Scientist: The surface our nanobody covers is a mostly helical patch, with neighbouring loops, on PII uridylyl-transferase from Pasteurellaceae. Numbering runs sequentially along each chain, not by an antibody scheme.

The target sequence is: MRFLNLDKTDQTEMELFALDRAGLLADVSAVFCELELNLCNAKITTIGEKAEDFFILTNKEDRALNEMERKALLERLLHILN

The starting nanobody is: EVQLVESGGGLVQPGGSLRLSCAASGYTYSFDIMGWYRQAPGKGREFVAAIFLSGSADYADSVKGRFTISRDNSKNTVYLQMNSLRAEDTAVYYCAAISYYERLKMYWGQGTQVTVSS

This is the structural model for those sequences.
């Protein structure tokens, strides 16, 4: 997983690379909901058995996630993705 | 009421060392991430270092190799050992903490001044 264009202050862009499976997007969406993140846009792509998804997120103040917020999101996502 | 209280700031010569402490009170759970930001006059607040509950740490490039973050989970306290200080490290240092239980609510301390001057 990685964050793109970190200089932006209005939104956070994130790429997810994972093995595609049933419930993947539901689990990822549950993390966004748990952390009160807004999903502004998504591009869902599957190439073979791998998911390559793109998300545009804001925090509950409708701003980009700061460094510690991004670290929290990554830690929570890693727990659900194995 | 949750409070983060920094201590250990001061005036130091270039090349010197300081150790900052930040104690959290009024919170029942351990914070999942604790860390430090800093703000120099006329500049935005900048990330310095963070440490997870597990002990895993991450640093801004500008402080790697000079600063060490650590935490004492039993005391809900985070520390920042600052070595080889430079003039550009002059800033107000703010303690920050996140609990996943609070859905990314960030708690901030009041800040402690660090001044590096010859």

Colleague: All structures and binding effects here are predictions; none is measured. On the target, Met68 and Lys71 lie against the binder's CDRs and framework, while Leu35 and Glu36 meet CDR3. The starting design is our first baseline.

Scientist: In CDR3, Ile98 touches target Met68 and Glu69, Arg103 forms a salt bridge with target Glu36, and Leu104 contacts target Leu35 and Glu69. Is p.Ile98Met/p.Arg103Glu/p.Leu104Met likely to strengthen binding?

Colleague: No, it probably weakens it, and no reliable pose emerges. Glu103 may repel target Glu36, though the three changes cannot be separated.

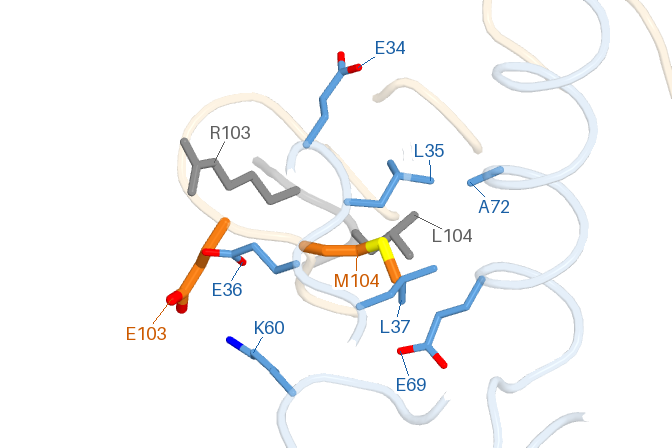
p.Leu104Met and p.Arg103Glu near target Leu35, Glu36 and Glu69, with old side chains gray, new ones orange and target residues blue. These views use one predicted model apiece and draw its polar contacts as dashes; some don't hold up in repeat predictions, and the text doesn't count them.

Scientist: Binder Gly35 and Ala97 graze target Met68. In CDR2, Ala50 and Asp58 meet target Lys71, the latter through a salt bridge. Does p.Gly35Arg/p.Ala50Lys/p.Asp58Pro/p.Ala97Asp impair binding?

Colleague: Yes, predicted binding is impaired, with no settled pose. Removing an acid and adding a lysine beside target Lys71 plausibly turns attraction into repulsion.

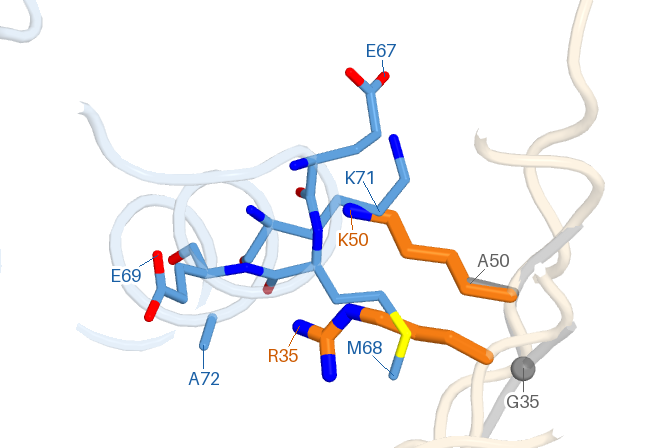
p.Ala50Lys and p.Gly35Arg near target Met68 and Lys71, overlaid on the baseline pose.

Scientist: CDR2's Phe52 rests against target Lys71 and Glu75. Might p.Gly35Ser/p.Phe52Tyr/p.Leu104Tyr make a weaker binder?

Colleague: Yes, a weaker one in the model, which cannot place it confidently. All three side chains grow, so crowding is possible.

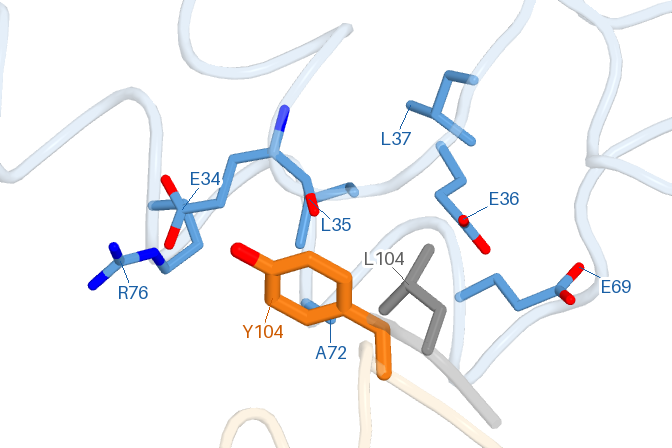
p.Leu104Tyr near target Leu35 and Glu69, overlaid on the baseline pose.

Scientist: CDR1's Ile33 lies against target Met68, Lys71 and Ala72. Does p.Ile33Leu/p.Phe52Leu/p.Ile98Thr cost us anything?

Colleague: Yes, binding is predicted to drop, and the pose is uncertain. The smaller, polar Thr98 may cover target Met68 less well.

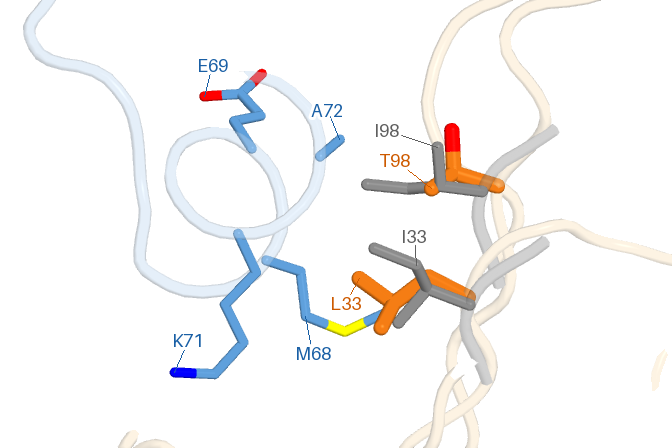
p.Ile33Leu and p.Ile98Thr near target Met68 and Ala72, overlaid on the baseline pose.

Scientist: Take p.Ala50Phe/p.Arg103Lys/p.Leu104Tyr, at positions facing target Lys71, Glu36 and Leu35 respectively. Gain, loss or no change?

Colleague: A predicted loss, without a dependable pose. Lys103 keeps the positive charge, so I suspect the two added rings.

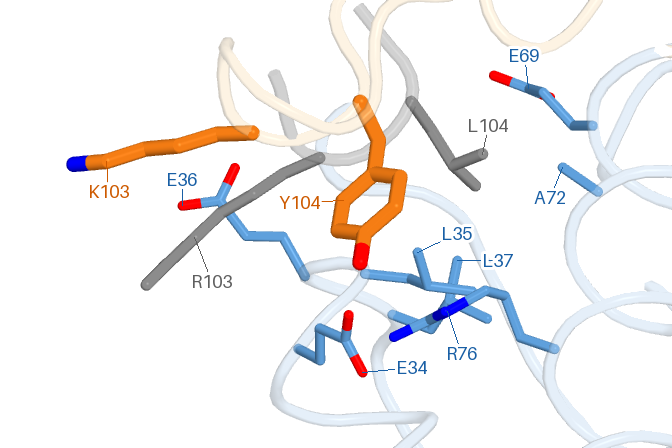
p.Leu104Tyr and p.Arg103Lys near target Leu35 and Glu36, overlaid on the baseline pose.

Scientist: Binder Ile33, Phe52 and Asp58 all touch target Lys71. Is p.Ile33Leu/p.Phe52Leu/p.Asp58Leu likely to strengthen binding?

Colleague: No, it probably weakens it; no clear pose appears. Leu58 cannot form the salt bridge, but the other two changes also belong to an earlier losing trial.

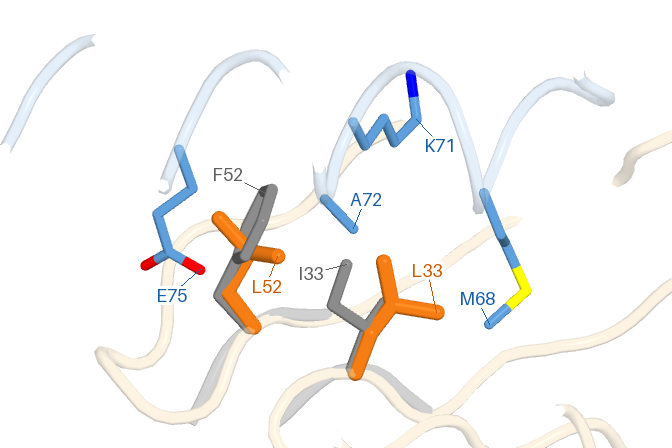
p.Ile33Leu and p.Phe52Leu near target Lys71 and Glu75, overlaid on the baseline pose.

Scientist: Does p.Gly35Val/p.Ala97Val/p.Leu104Pro impair binding? The first two positions skim target Met68, and the third meets target Leu35 and Glu69.

Colleague: Yes, modelled binding is impaired, and placement is unreliable. The valines may lack room, or proline may distort CDR3.

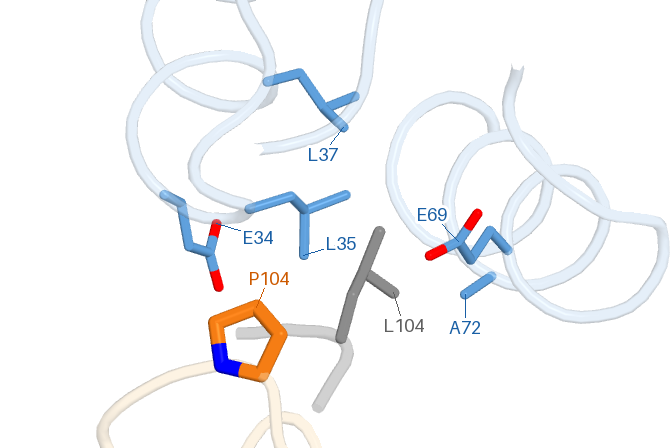
p.Leu104Pro near target Leu35 and Glu69, overlaid on the baseline pose.

Scientist: I wonder whether p.Phe52Tyr/p.Asp58Pro/p.Ile98Met/p.Leu104Ile makes a weaker binder. The first pair touches target Lys71, the second target Glu69.

Colleague: Yes, weaker by prediction, with no convincing pose. Losing the Asp58 salt bridge could outweigh three fairly conservative swaps.

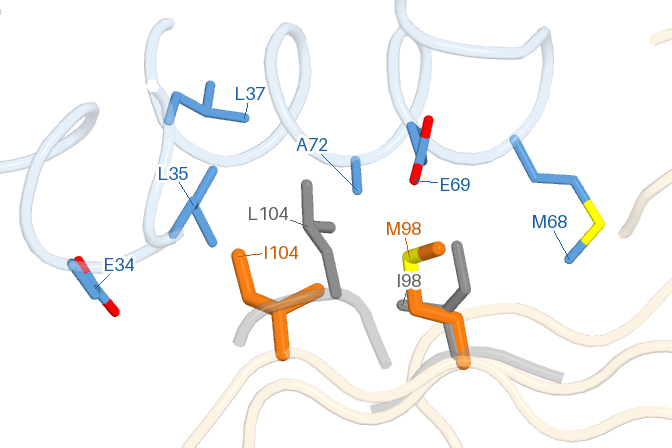
p.Leu104Ile and p.Ile98Met near target Leu35, Met68 and Glu69, overlaid on the baseline pose.

Scientist: CDR3's Tyr100 lies along target Ala72, Glu75 and Arg76, hydrogen-bonding to Glu75. Does p.Ile33Val/p.Tyr100Ile/p.Arg103Gly, which also removes the salt bridge to target Glu36, cost us anything?

Colleague: No, predicted binding gains greatly, and this becomes the baseline. Val33 keeps its predecessor's contacts, Ile100 reaches target Leu35, and Gly103 only brushes the surface. Binder Ser56 gains hydrogen bonds to target Lys71 and Glu75, and binder Glu102 a backbone hydrogen bond to target Lys60.

Meanwhile, binder Tyr37 loses its bond to the backbone of target Met68, and binder Phe47 and Ala50 leave target Lys71. Smaller side chains seem to let the nanobody settle differently, though no single change can take the credit.

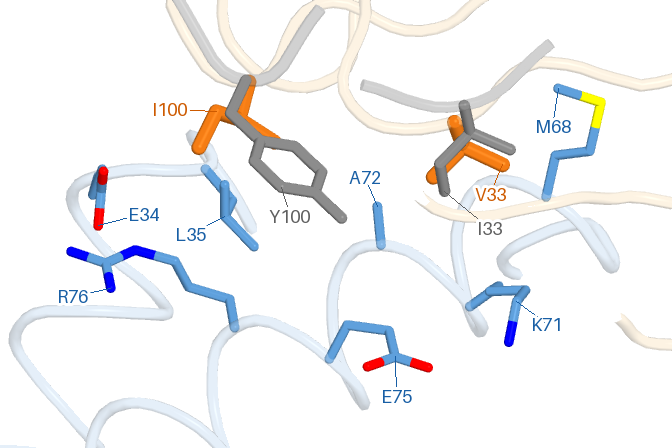
p.Tyr100Ile and p.Ile33Val near target Leu35, Met68, Ala72 and Glu75.

Scientist: In CDR3, Glu102 has that backbone bond, Leu104 still meets target Leu35 and Glu69, and Met106 touches target Asn66 and Met68. Gain, loss or no change from p.Glu102Gly/p.Leu104Val/p.Met106Gln?

Colleague: A large predicted loss, with no trustworthy pose. Glycine can still make backbone bonds, but a second one beside Gly103 may loosen this version of the loop.

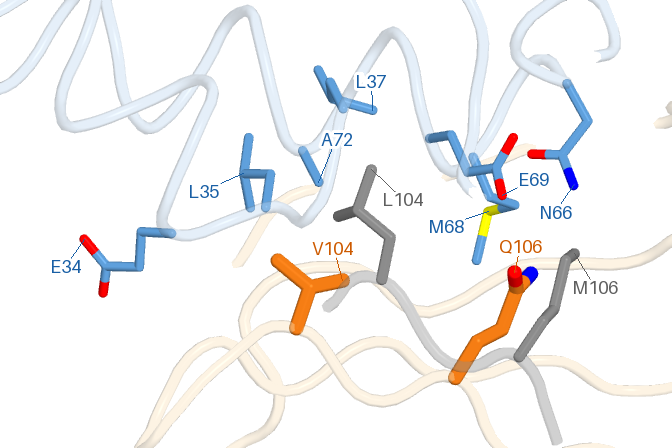
p.Leu104Val and p.Met106Gln near target Leu35, Asn66 and Met68.

Scientist: Binder Val33 contacts target Met68, Lys71 and Ala72, Phe52 now meets target Glu75, and Gly103 skims target Glu34 through Glu36, plus Lys60. Is p.Val33Ile/p.Phe52Tyr/p.Gly103Asp likely to strengthen binding?

Colleague: No, it probably weakens it greatly, leaving the pose unresolved. Asp103 would bring negative charge close to two target glutamates.

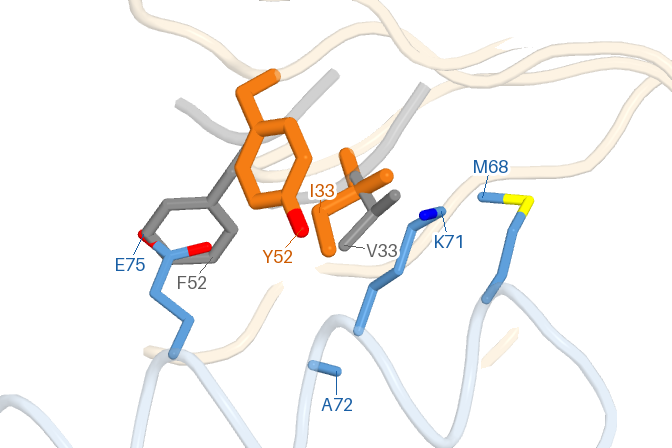
p.Val33Ile and p.Phe52Tyr near target Met68, Lys71 and Glu75.

Scientist: Does p.Phe52Met/p.Ile100Val/p.Gly103Thr impair binding? The old residues sit by target Glu75, Leu35 and Glu36 respectively.

Colleague: Yes, severely in the prediction, with no firm pose. Val100 may fall short of target Leu35, and threonine may restrict a bend that Gly103 allows.

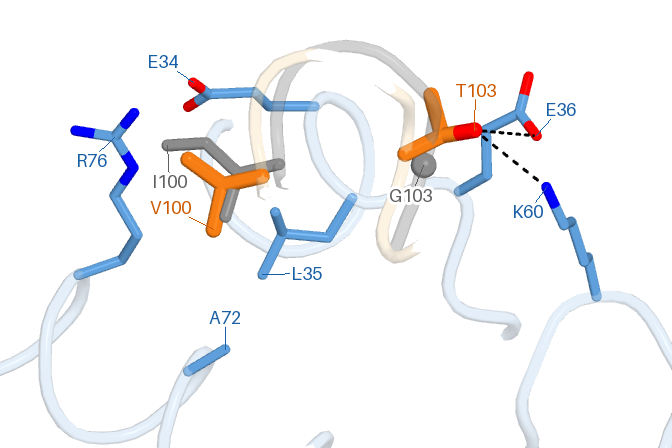
p.Gly103Thr and p.Ile100Val near target Glu34, Leu35 and Glu36.

Scientist: Binder Gly35, Asp58 and Leu104 keep their original contacts. Might p.Gly35Pro/p.Asp58Asn/p.Leu104Phe make a weaker binder?

Colleague: Yes, it is expected to be much weaker, and it finds no clear pose. Asn58 lacks the charge to pair with target Lys71, and proline could disturb the binder's strand.

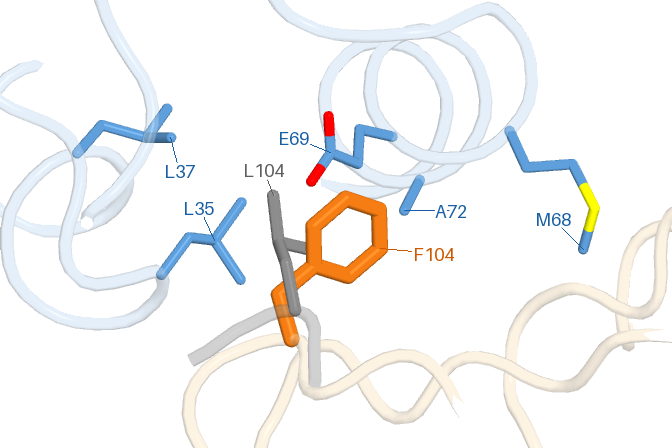
p.Leu104Phe near target Leu35 and Glu69, overlaid on the baseline pose.

Scientist: Binder Phe52 meets target Glu75, Leu104 target Leu35 and Glu69, and Met106 target Asn66 and Met68. Does p.Phe52Ala/p.Leu104Val/p.Met106Gln cost us anything?

Colleague: No, it gains predicted binding and becomes the baseline. Ala52 touches target Lys71 and Glu75. Val104 rests against target Leu35 and Glu36, and its backbone hydrogen-bonds to Glu36 and Lys60. Gln106 hydrogen-bonds to target Asn66, and binder Ser54 to target Glu75, while binder Glu102 loses its backbone bond.

The same Val104 and Gln106 lose heavily alongside Phe52 and Gly102, so context matters. Removing the ring may let CDR2 approach the helix more closely.

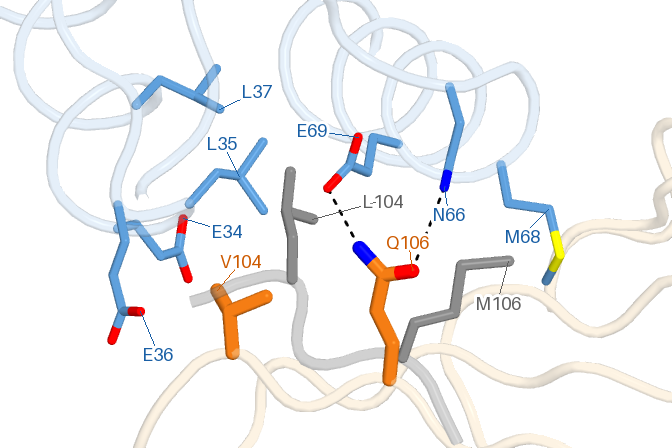
p.Leu104Val and p.Met106Gln near target Leu35, Glu36 and Asn66.

Scientist: CDR2's Ser54 now has that bond, Ile98 touches target Met68 and Glu69, and CDR3's Tyr101 and Glu102 make no lasting contact. Gain, loss or no change from p.Ser54Tyr/p.Ile98Leu/p.Tyr101Arg/p.Glu102Gly?

Colleague: A predicted gain, so all four carry forward. Leu98 keeps only target Met68, and Tyr54, Arg101 and Gly102 have no persistent contacts. Binder Gln106 picks up target Met68, while binder Ile100 gains target Glu34 and leaves Arg76. These contacts do not clearly explain the gain. Gly102 may be tolerated now because Val104 holds the loop against the target.

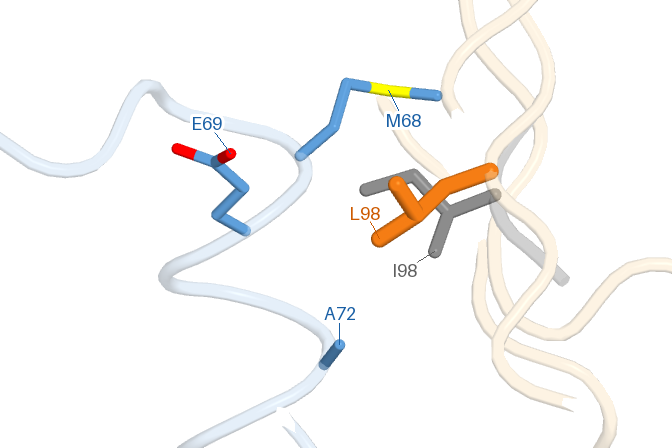
p.Ile98Leu near target Met68, Glu69 and Ala72.

Scientist: CDR1's Asp32 forms a salt bridge with target Arg76, Ala52 touches target Lys71 and Glu75, and CDR3's Ala96 grazes target Met68. Is p.Asp32Trp/p.Ala52Gln/p.Ala96Tyr likely to strengthen binding?

Colleague: No, it probably weakens it sharply, and no credible pose remains. A lost charge pair and added bulk could both contribute.

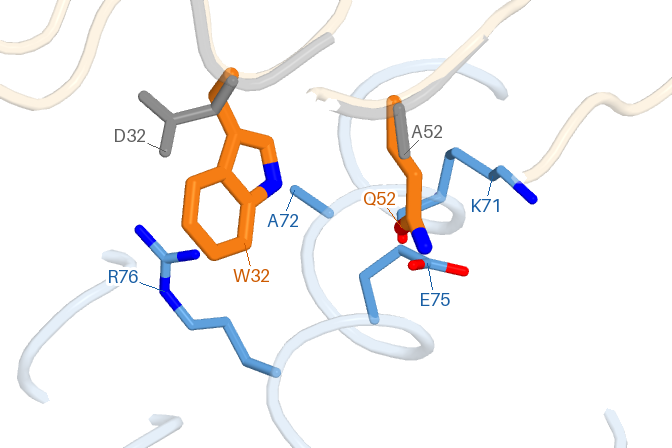
p.Asp32Trp and p.Ala52Gln near target Lys71, Glu75 and Arg76, overlaid on the baseline pose.

Scientist: Binder Ala52 sits by target Lys71, Leu98 and Gln106 touch target Met68, and Gln106 also bonds to target Asn66. Does p.Ala52Lys/p.Leu98Tyr/p.Gln106Met impair binding?

Colleague: Yes, predicted binding is badly impaired, and the pose is doubtful. Lys52 may repel target Lys71, Tyr98 may crowd target Met68, and Met106 cannot replace the amide's hydrogen bond.

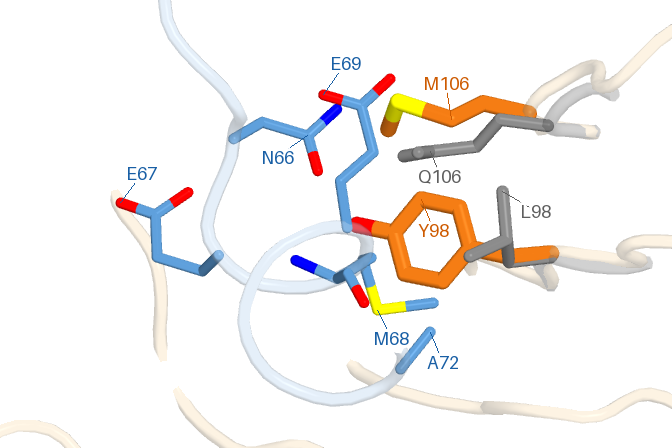
p.Leu98Tyr and p.Gln106Met near target Asn66 and Met68, overlaid on the baseline pose.

Scientist: Which design comes out best, and what does this target want?

Colleague: The baseline combining p.Ile33Val/p.Tyr100Ile/p.Arg103Gly, p.Phe52Ala/p.Leu104Val/p.Met106Gln and p.Ser54Tyr/p.Ile98Leu/p.Tyr101Arg/p.Glu102Gly is predicted to bind far better than the start, with a confidently modelled interface.

Its sequence is: EVQLVESGGGLVQPGGSLRLSCAASGYTYSFDVMGWYRQAPGKGREFVAAIALYGSADYADSVKGRFTISRDNSKNTVYLQMNSLRAEDTAVYYCAALSIRGGVKQYWGQGTQVTVSS

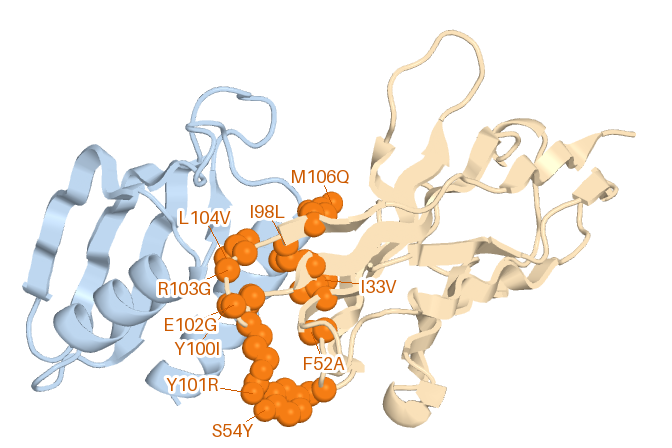
The whole final complex, with the target pale blue, the binder pale orange and side chains that differ from the start as orange spheres.

Colleague: The predictions favor moderate-sized aliphatic side chains over the target's hydrophobic spots: binder Val33 and Leu98 on Met68, and binder Ile100 and Val104 on Leu35. Framework Tyr37 and Phe47 cover target Glu67.

Around these, they favor matched polar partners: binder Asp58 for target Lys71, Asp32 for target Arg76, Ser56 for target Lys71 and Glu75, and Gln106 for target Asn66. Small residues at binder positions 52 and 103 accompany the best fit, in which the CDR3 backbone bonds to target Glu36 and Lys60.

Changes always come in groups, so the cautions are inferences. The predictions argue against removing binder Asp58, enlarging binder Gly35, putting rings at binder position 104, and placing positive charge beside target Lys71 or negative charge beside target Glu36.